# Mutating a nanobody against a NifU C-terminal domain

## The starting interface

The starting design was a 121-residue nanobody (VHH) modelled against a largely helical face of the NIF system FeS cluster assembly NifU C-terminal domain-containing protein from the Parcubacteria group. Every structure and outcome here was computed, and none was confirmed by experiment.

Target sequence, possibly one domain of the protein: MSSAIESALQEIRPYIAQHLGDIEFVKFEGGTVYVRMLGTCTHCPLSQLTLKAGVEALLKERVEGVENVEAI

Starting nanobody: QVQLVETGGGLVQPGGSLRLSCAASGFIDGILLMGWARQVPGKGLEWVSYIYSNGGTYYQDSVKGRFTISRDNAKSTVYLQMNSLKPEDTAVYYCATLRIDYEEPSLDESWGQGTQVTVSS

The two are predicted to dock like this:
Amino acid sequence: MSSAIESALQEIRPYIAQHLGDIEFVKFEGGTVYVRMLGTCTHCPLSQLTLKAGVEALLKERVEGVENVEAI
Amino acid sequence: QVQLVETGGGLVQPGGSLRLSCAASGFIDGILLMGWARQVPGKGLEWVSYIYSNGGTYYQDSVKGRFTISRDNAKSTVYLQMNSLKPEDTAVYYCATLRIDYEEPSLDESWGQGTQVTVSS
């Protein structure tokens, strides 16, 4: 399912860029999408909240089986 | 911009209950989720619970079974029913929304002013 997640991430990047810069898909395990933040705002508290809730919401709309998102 | 108004915080004994309310107004098109984060003393800001526009819910592990989030679509209002409150739940609770703006594009955050919940005997 990683290609579906990567395609969905490509779709949503414009909406999240000002908070997260860019993100890279790492792996999918047990309903959790693991990502790495590549942008300049990797330590912003707001970016972590946006990652958890916003990226989750957008991926859940696009990819069945996604339950949550974590940064590593 | 979305404007958020929280109500319902206060002082309560351990084991007690509170119900938080958050009303959204202004530019509310495209809201993906609404919910609650809290600032616990000695910890950072953390999500407590949120409800997606499609009705799905998220709960932090420490509140599952005790807190219930619900939504009144007609009023653009979400509620957090907090039961079996513990001293560890003491925090400032902030209502928040995430809204998608298809035109910018952007993912826009809005936060309320916060309401204090204190659980102490």

Residues are numbered sequentially along each chain, without an antibody numbering scheme.

The nanobody gathered Leu33, Trp47, Tyr50 and Leu98 around target Ala53, and framework Trp47 also hydrogen-bonded to the backbone of target Leu49. In CDR2, Tyr50 and Tyr52 formed hydrogen bonds with target Glu56. CDR3 surrounded target Tyr15 with Ile100, Tyr102, Pro105 and Leu107, while its Glu109 reached target Leu46 and Thr50. Each new design was built on the best design so far.

## Around target Tyr15 and Ala57

Design 1 was T57I/P105R. Binder Thr57 in CDR2 had no steady contact, and Pro105 in CDR3 rested on target Pro14 and Tyr15. Predicted engagement of the target was essentially unchanged. Ile57 found no partner and Arg105 covered the same residues as the proline, suggesting that the proline ring was dispensable. Neither mutation was kept.

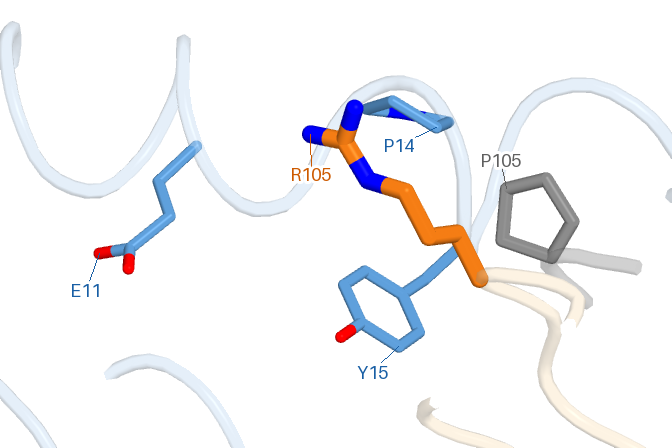
P105R beside target Glu11, Pro14 and Tyr15, with the old side chain in gray, the new one in orange and target residues in blue. Dashes in these pictures mark polar contacts in a single prediction; a bond that most other predictions lack is treated as absent in the text.

Design 2, P105K, replaced the same proline over target Pro14 and Tyr15 with lysine. The computed binding call was about level with the starting design, which stayed in place. Lys105 lay against Tyr15 alone, and binder Leu107 lost its backbone hydrogen bond to target Tyr15 and its contact with Gly54, apparently at little cost.

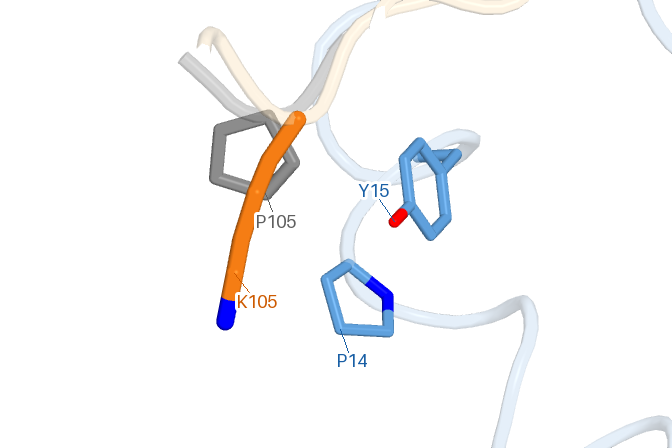
P105K with target Pro14 and Tyr15.

Design 3 was Y52H. Binder Tyr52 hydrogen-bonded to target Glu56 and leaned on Ala57 and Lys60. By the model's reckoning, the variant bound about as well as the start. His52 kept the Ala57 contact and turned to target Glu61 for packing and a hydrogen bond, while binder Leu107 left target Gly54. Trading one acidic partner for another may have evened things out. The mutation was not kept.

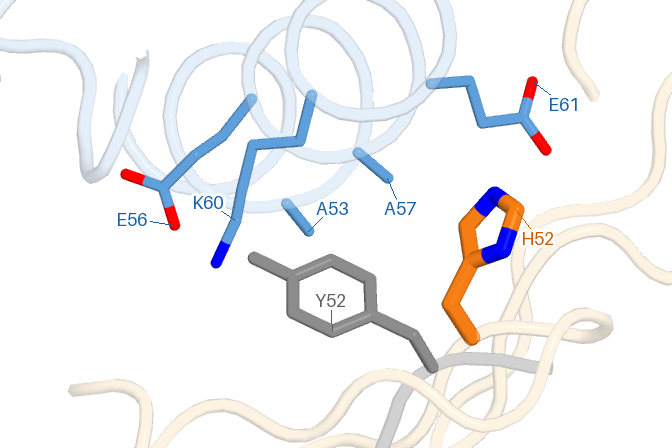
Y52H among target Ala53, Glu56, Ala57, Lys60 and Glu61.

Design 4, Y52W/L107W, changed that tyrosine together with CDR3 Leu107, which touched target Tyr15 and Gly54 and made backbone hydrogen bonds to Tyr15 and His19. Predicted engagement waned, and the pair was dropped. The nanobody could not be placed reliably, so there were no contacts to interpret. Tryptophan may have been too bulky at either site.

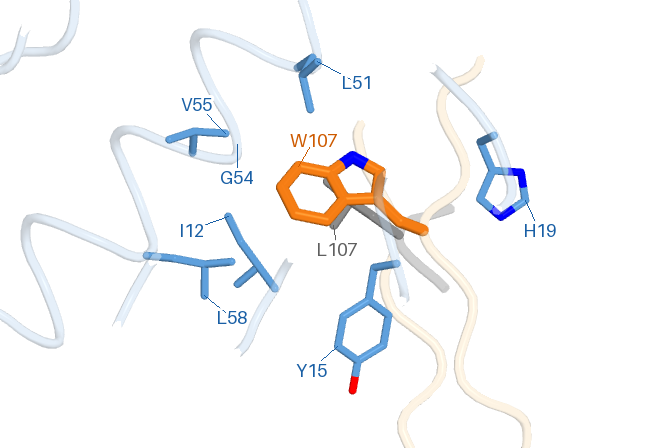
L107W with target Ile12, Tyr15, His19, Leu51, Gly54, Val55 and Leu58.

Design 5 was L32R/P105K. Leu32 in CDR1 lay against target Leu58, and Pro105 against target Pro14 and Tyr15. The computed binding call improved, making this the best design so far. Arg32 formed a salt bridge with target Glu61, and Lys105 kept the proline's contacts while adding a backbone hydrogen bond to target Gln18. Binder Tyr50 gained a hydrogen bond to target Lys52 and Ile100 reached target Leu58, although some contacts with Ala53 and Tyr15 lapsed. Since P105K alone had been neutral, the gain probably came from Arg32 and its charge pairing, alone or in concert with the lysine. Both mutations were carried forward.

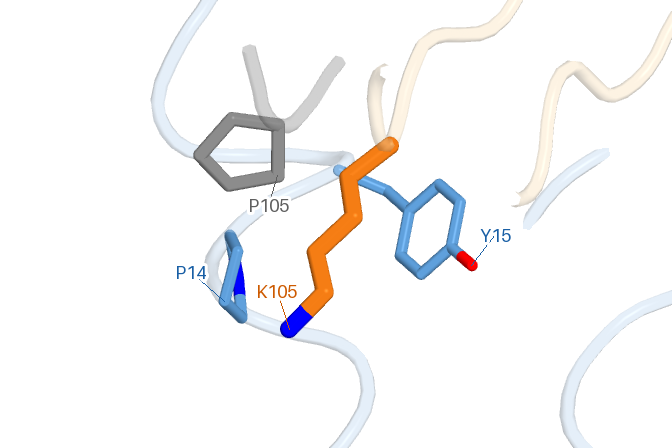
The P105K mutation of L32R/P105K, next to target Pro14 and Tyr15.

## Between target Tyr15 and Gly54

Design 6 was L107F. At this stage binder Leu107 packed only against target Tyr15. The model rated the variant a stronger binder than the best design so far, and it was adopted. Phe107 reached target Tyr15, Thr50, Leu51, Gly54 and Leu58. Its ring probably filled a hydrophobic hollow between the helices, where Gly54 leaves room by having no side chain. Elsewhere, binder Tyr58 settled on target Lys52 and Asn68, and binder Glu109 lost its hydrogen bond to Thr50.

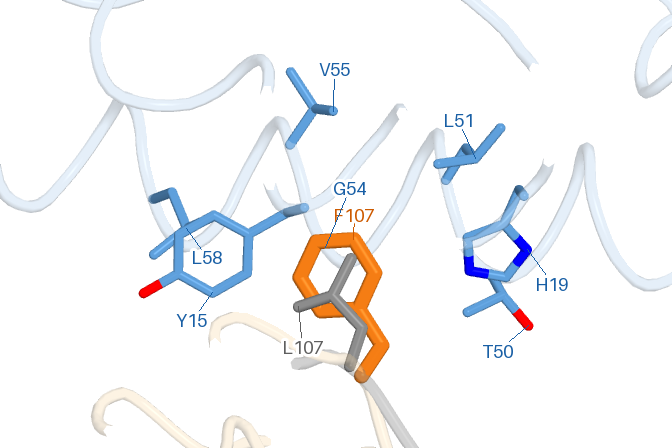
L107F among target Tyr15, His19, Thr50, Leu51, Gly54, Val55 and Leu58.

Design 7, F107T, put a small polar residue in place of the ring spanning target Tyr15 and the Gly54 helix. Predicted engagement fell sharply, and no trustworthy pose emerged. Threonine was presumably too short and too polar for the hollow. Phe107 stayed.

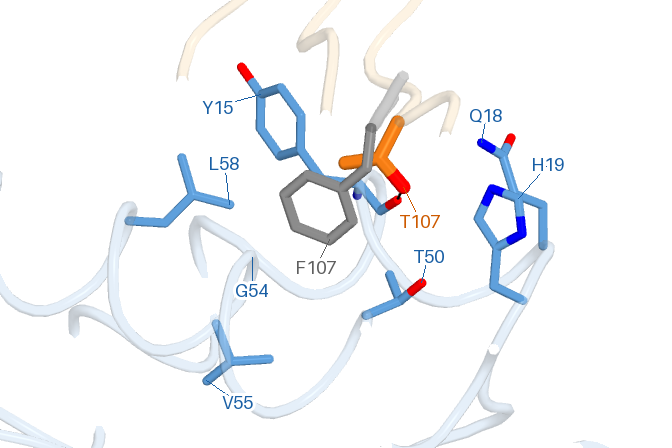
F107T with target Tyr15, Gln18, His19, Thr50, Gly54, Val55 and Leu58.

## Along target Thr50, Lys52 and Glu56

Design 8 was Y50V/E109Y. Binder Tyr50 hydrogen-bonded to target Lys52 and Glu56 and lay over Ala53, while Glu109 touched target Thr50. The computed binding call was much weaker, and the pair was discarded. Val50 only grazed target Leu49 and Lys52. Tyr109 hydrogen-bonded to Thr50, but framework Trp47 lost its bond to the Leu49 backbone. Losing Tyr50's reach and hydroxyl was a plausible cause, though the mutations were not tested separately.

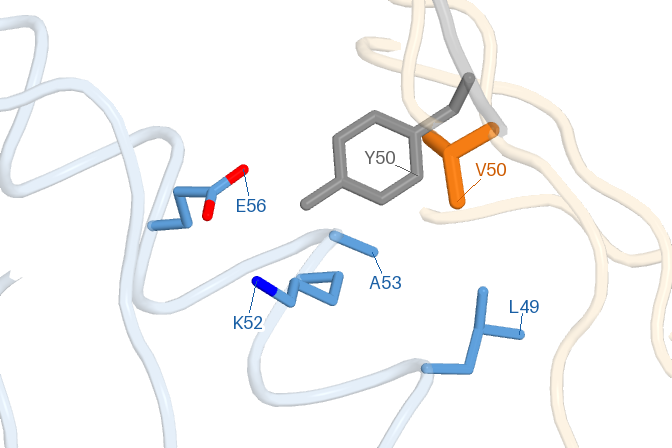
Y50V near target Leu49, Lys52, Ala53 and Glu56.

Design 9, Y52I/Y58R, changed two CDR2 tyrosines. Tyr52 contacted target Glu56, Ala57 and Lys60, and Tyr58 rested on target Lys52 and Asn68. By the model's reckoning, this was a far weaker binder than the best design so far. Ile52 held no steady contact. Arg58 made salt bridges with target Glu56 and Glu70 but sat near the like charge of Lys52, and the bond from binder Trp47 was again lost. The salt bridges apparently could not offset these costs, and neither mutation was kept.

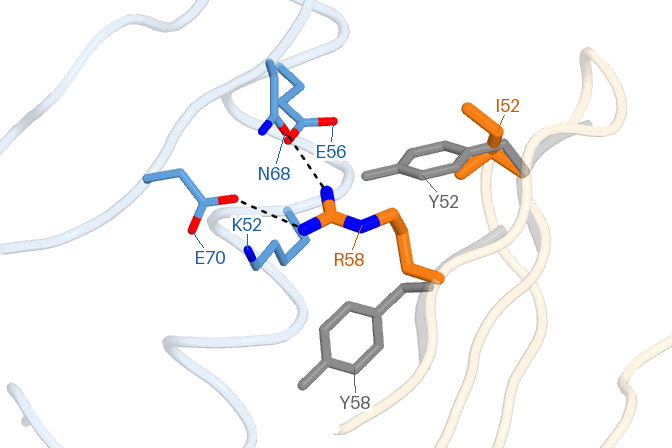
Y58R and Y52I with target Lys52, Glu56, Asn68 and Glu70, the old binder overlaid on the new pose.

Design 10, Y58F, removed only the hydroxyl from the binder ring lying on target Lys52 and Asn68. Predicted engagement waned. Phe58 kept Asn68 but lost Lys52, although binder Glu109 regained its hydrogen bond to target Thr50. The hydroxyl may have helped seat the ring on this polar patch. Tyr58 stayed.

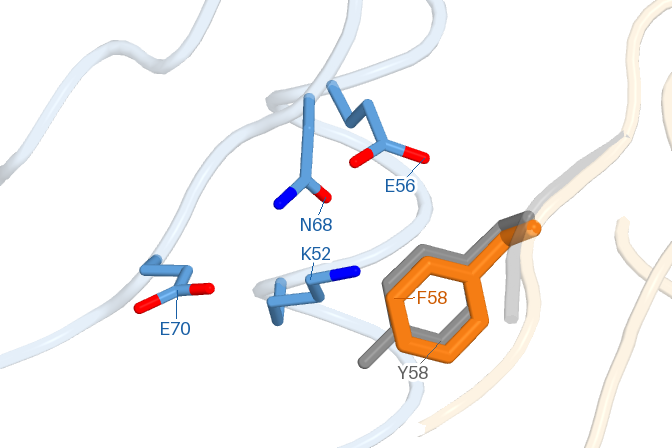
Y58F beside target Lys52, Glu56, Asn68 and Glu70.

Design 11 was N54D/E109M. Asn54 in CDR2 had no lasting contact, and Glu109 in CDR3 lay against target Thr50. The computed binding call improved, and both mutations were carried forward. Asp54 likewise had no steady partner, and Met109 still touched Thr50. Binder Glu104 and Lys105 picked up backbone hydrogen bonds to target Gln18 and Phe107 reached target Val55, while Tyr50 left target Ala53. An uncharged side chain may have suited the surface near Thr50 and let CDR3 settle, but a contribution from Asp54 could not be excluded.

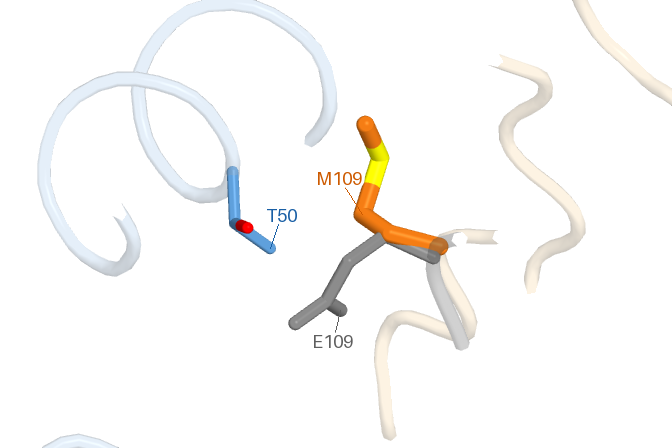
E109M against target Thr50.

Design 12, Y50M, replaced the binder tyrosine that hydrogen-bonded to target Lys52 and Glu56. The model judged it a much weaker binder than the best design so far. Met50 merely packed against Lys52, and binder Tyr52 slipped off target Ala57. This single mutation suggested that hydrophobic contact could not substitute for the hydroxyl's bonds to the charged pair. Tyr50 was retained.

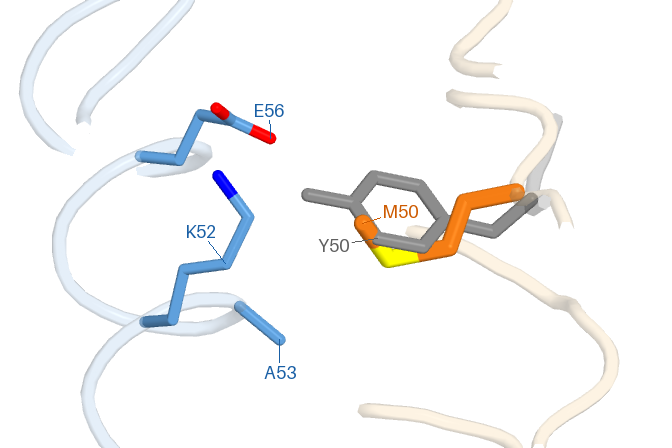
Y50M with target Lys52, Ala53 and Glu56.

## Across the CDR3 and CDR2 contacts

Design 13 was K105T/F107L. Binder Lys105 contacted target Pro14, Tyr15 and Gln18, and Phe107 filled the hollow by target Gly54. Predicted engagement declined, so the pair was set aside. Thr105 preserved the lysine's contacts and added a hydrogen bond to Gln18. Leu107 touched target Tyr15, Thr50 and Gly54 but missed Leu51, Val55 and Leu58. Given design 6, the poorer filling was the likelier cause.

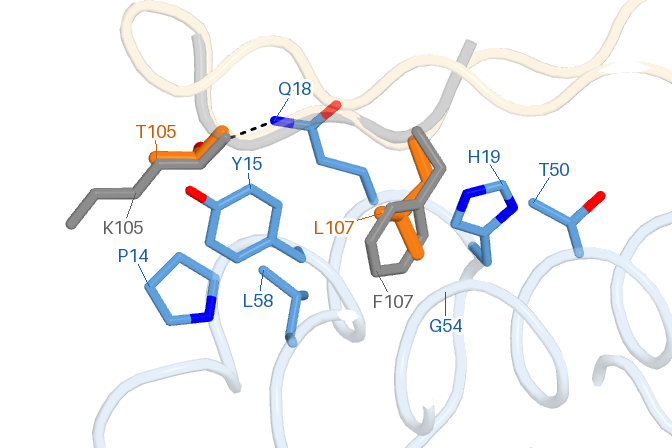
F107L and K105T with target Pro14, Tyr15, Gln18, His19, Thr50, Gly54 and Leu58.

Design 14 repeated Y52H on the current background, where Tyr52 still hydrogen-bonded to target Glu56 and lay along Glu56, Ala57 and Lys60. The computed binding call was far weaker, and the mutation was rejected. His52 kept all those contacts, while binder Lys105 lost its backbone bond to target Gln18 and Leu33 gained target Ala53. These shifts did not explain so large a drop. A mutation that was neutral in design 3 had become costly in a different context.

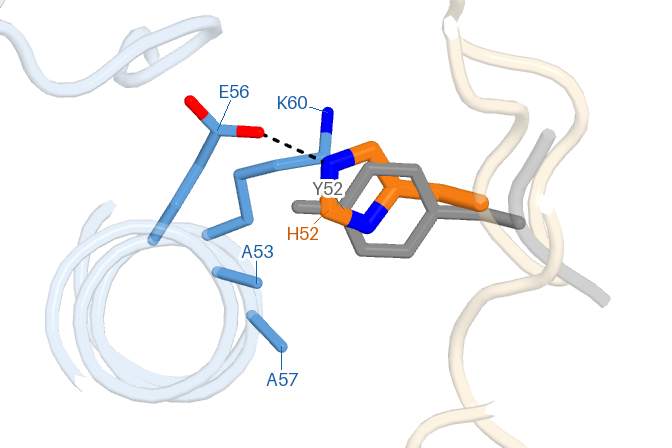
Y52H beside target Ala53, Glu56, Ala57 and Lys60.

Design 15, I31L/Y52H, paired the same mutation with one at CDR1 Ile31, which had no steady target contact. By the model's reckoning, the variant bound far more weakly than the best design so far, and it was dropped. Leu31 found no partner, and His52 again matched the tyrosine's contacts. Binder Tyr58, Tyr102 and Phe107 lost packing against target Asn68, Glu61 and Leu51, respectively. Design 14 suggested that the histidine was enough to account for the decline.

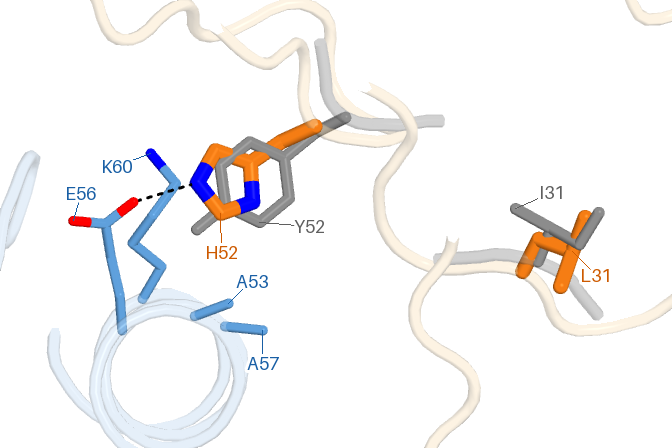
Y52H and I31L, with target Ala53, Glu56, Ala57 and Lys60.

Design 16 was Y102H/S106L, both in CDR3. Tyr102 packed against and hydrogen-bonded to target Glu61, while Ser106 only brushed target Tyr15 and Gln18. Predicted engagement dropped steeply, and neither mutation was kept. His102 bonded to Tyr15 instead of Glu61, Leu106 pressed on Gln18, and binder Glu104 and Lys105 lost their backbone bonds to Gln18. Either mutation could have unsettled the loop.

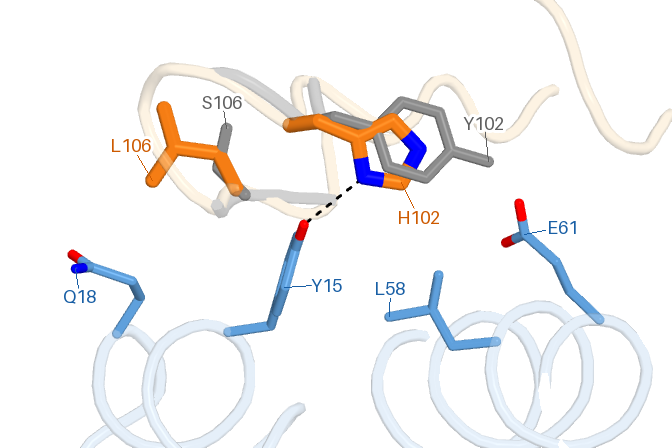
Y102H and S106L with target Tyr15, Gln18, Leu58 and Glu61.

Design 17, Y102E, changed only the binder tyrosine bonded to target Glu61. The computed binding call weakened. Glu102 placed a negative charge beside Glu61, so repulsion had probably replaced a favorable contact. Tyr102 stayed.

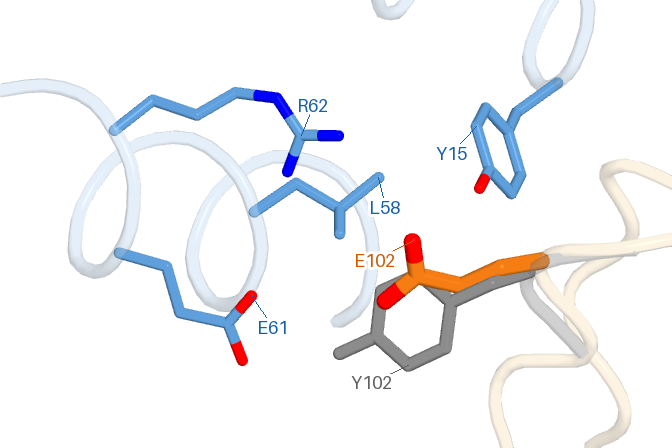
Y102E near target Tyr15, Leu58, Glu61 and Arg62.

Design 18 was E104Y/S106V. Binder Glu104 made a backbone hydrogen bond to target Gln18, and Ser106 skimmed target Tyr15 and Gln18. The model rated it a much weaker binder than the best design so far, and it was discarded. Neither new residue held a steady contact. Binder Lys105 lost target Pro14 and Gln18, while Tyr102 gained target Tyr15, Leu58 and Arg62. As in design 16, a larger residue at 106 accompanied the loss of the Gln18 bonds, hinting that serine supported the loop's shape, though it was never mutated alone.

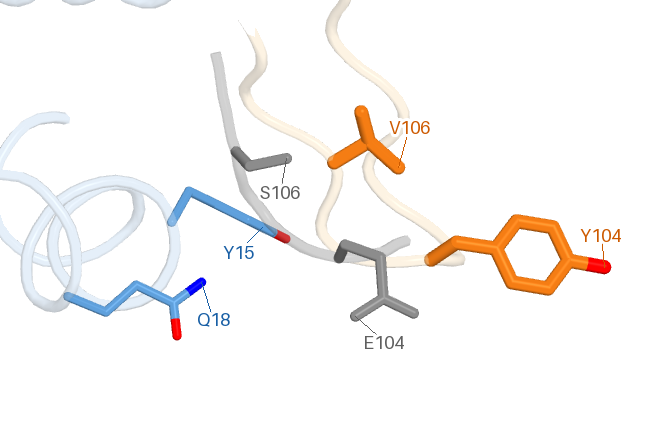
E104Y and S106V with target Tyr15 and Gln18.

Design 19 was Y50F/F107M. Binder Tyr50 hydrogen-bonded to target Lys52 and Glu56, and Phe107 lay between target Tyr15 and the Gly54 helix. Predicted engagement waned greatly, and the pair was not kept. Phe50, lacking the hydroxyl, touched only target Ala53. Met107 contacted target Tyr15, Ile16 and Gly54 and made a backbone hydrogen bond to His19, but gave up Thr50, Leu51, Val55 and Leu58. Both losses plausibly mattered, in unknown proportion.

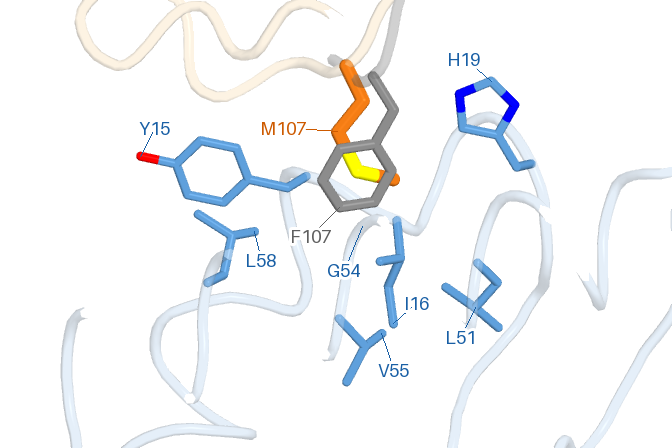
F107M among target Tyr15, Ile16, His19, Leu51, Gly54, Val55 and Leu58.

## The whole interface

The best design overall was design 11, carrying L32R/N54D/P105K/L107F/E109M. It was predicted to bind far better than the start, and its interface was modelled with confidence.

Final nanobody: QVQLVETGGGLVQPGGSLRLSCAASGFIDGIRLMGWARQVPGKGLEWVSYIYSDGGTYYQDSVKGRFTISRDNAKSTVYLQMNSLKPEDTAVYYCATLRIDYEEKSFDMSWGQGTQVTVSS

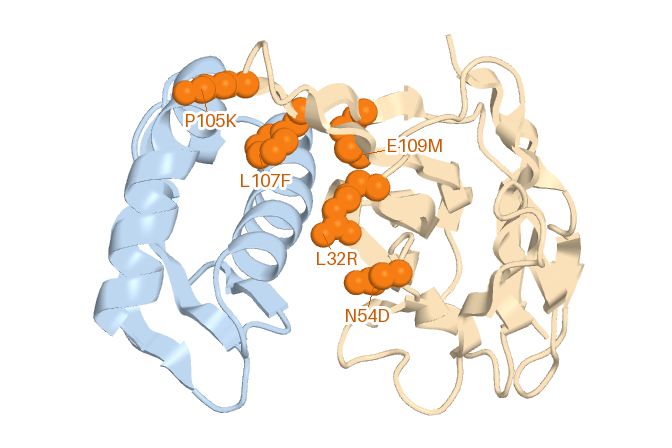
The final complex, with the target in pale blue, the binder in pale orange and side chains that differ from the start as orange spheres.

The predictions favored phenylalanine at binder position 107, filling the hollow between target Tyr15 and the Gly54 helix. Leucine and threonine did worse there, as did designs containing methionine or tryptophan alongside another mutation. In CDR2 they favored tyrosine at 50 and 52, for hydrogen bonds to the target's Lys52 and Glu56 patch, and at 58, for packing against target Lys52 and Asn68. Target Glu61 was best matched by a positive charge at binder position 32 and a tyrosine at 102.

The favored interface also kept framework Leu45, Trp47 and Trp111 around target Leu49, and a CDR3 backbone able to bond to target Gln18. Binder position 105 tolerated proline, arginine or lysine, while Met109 and Asp54 were supported only as a pair. The predictions argued against shrinking residue 107, replacing the contacting CDR2 tyrosines, placing an acid beside target Glu61, or altering CDR3 around Ser106 in ways that cost its backbone bonds to Gln18.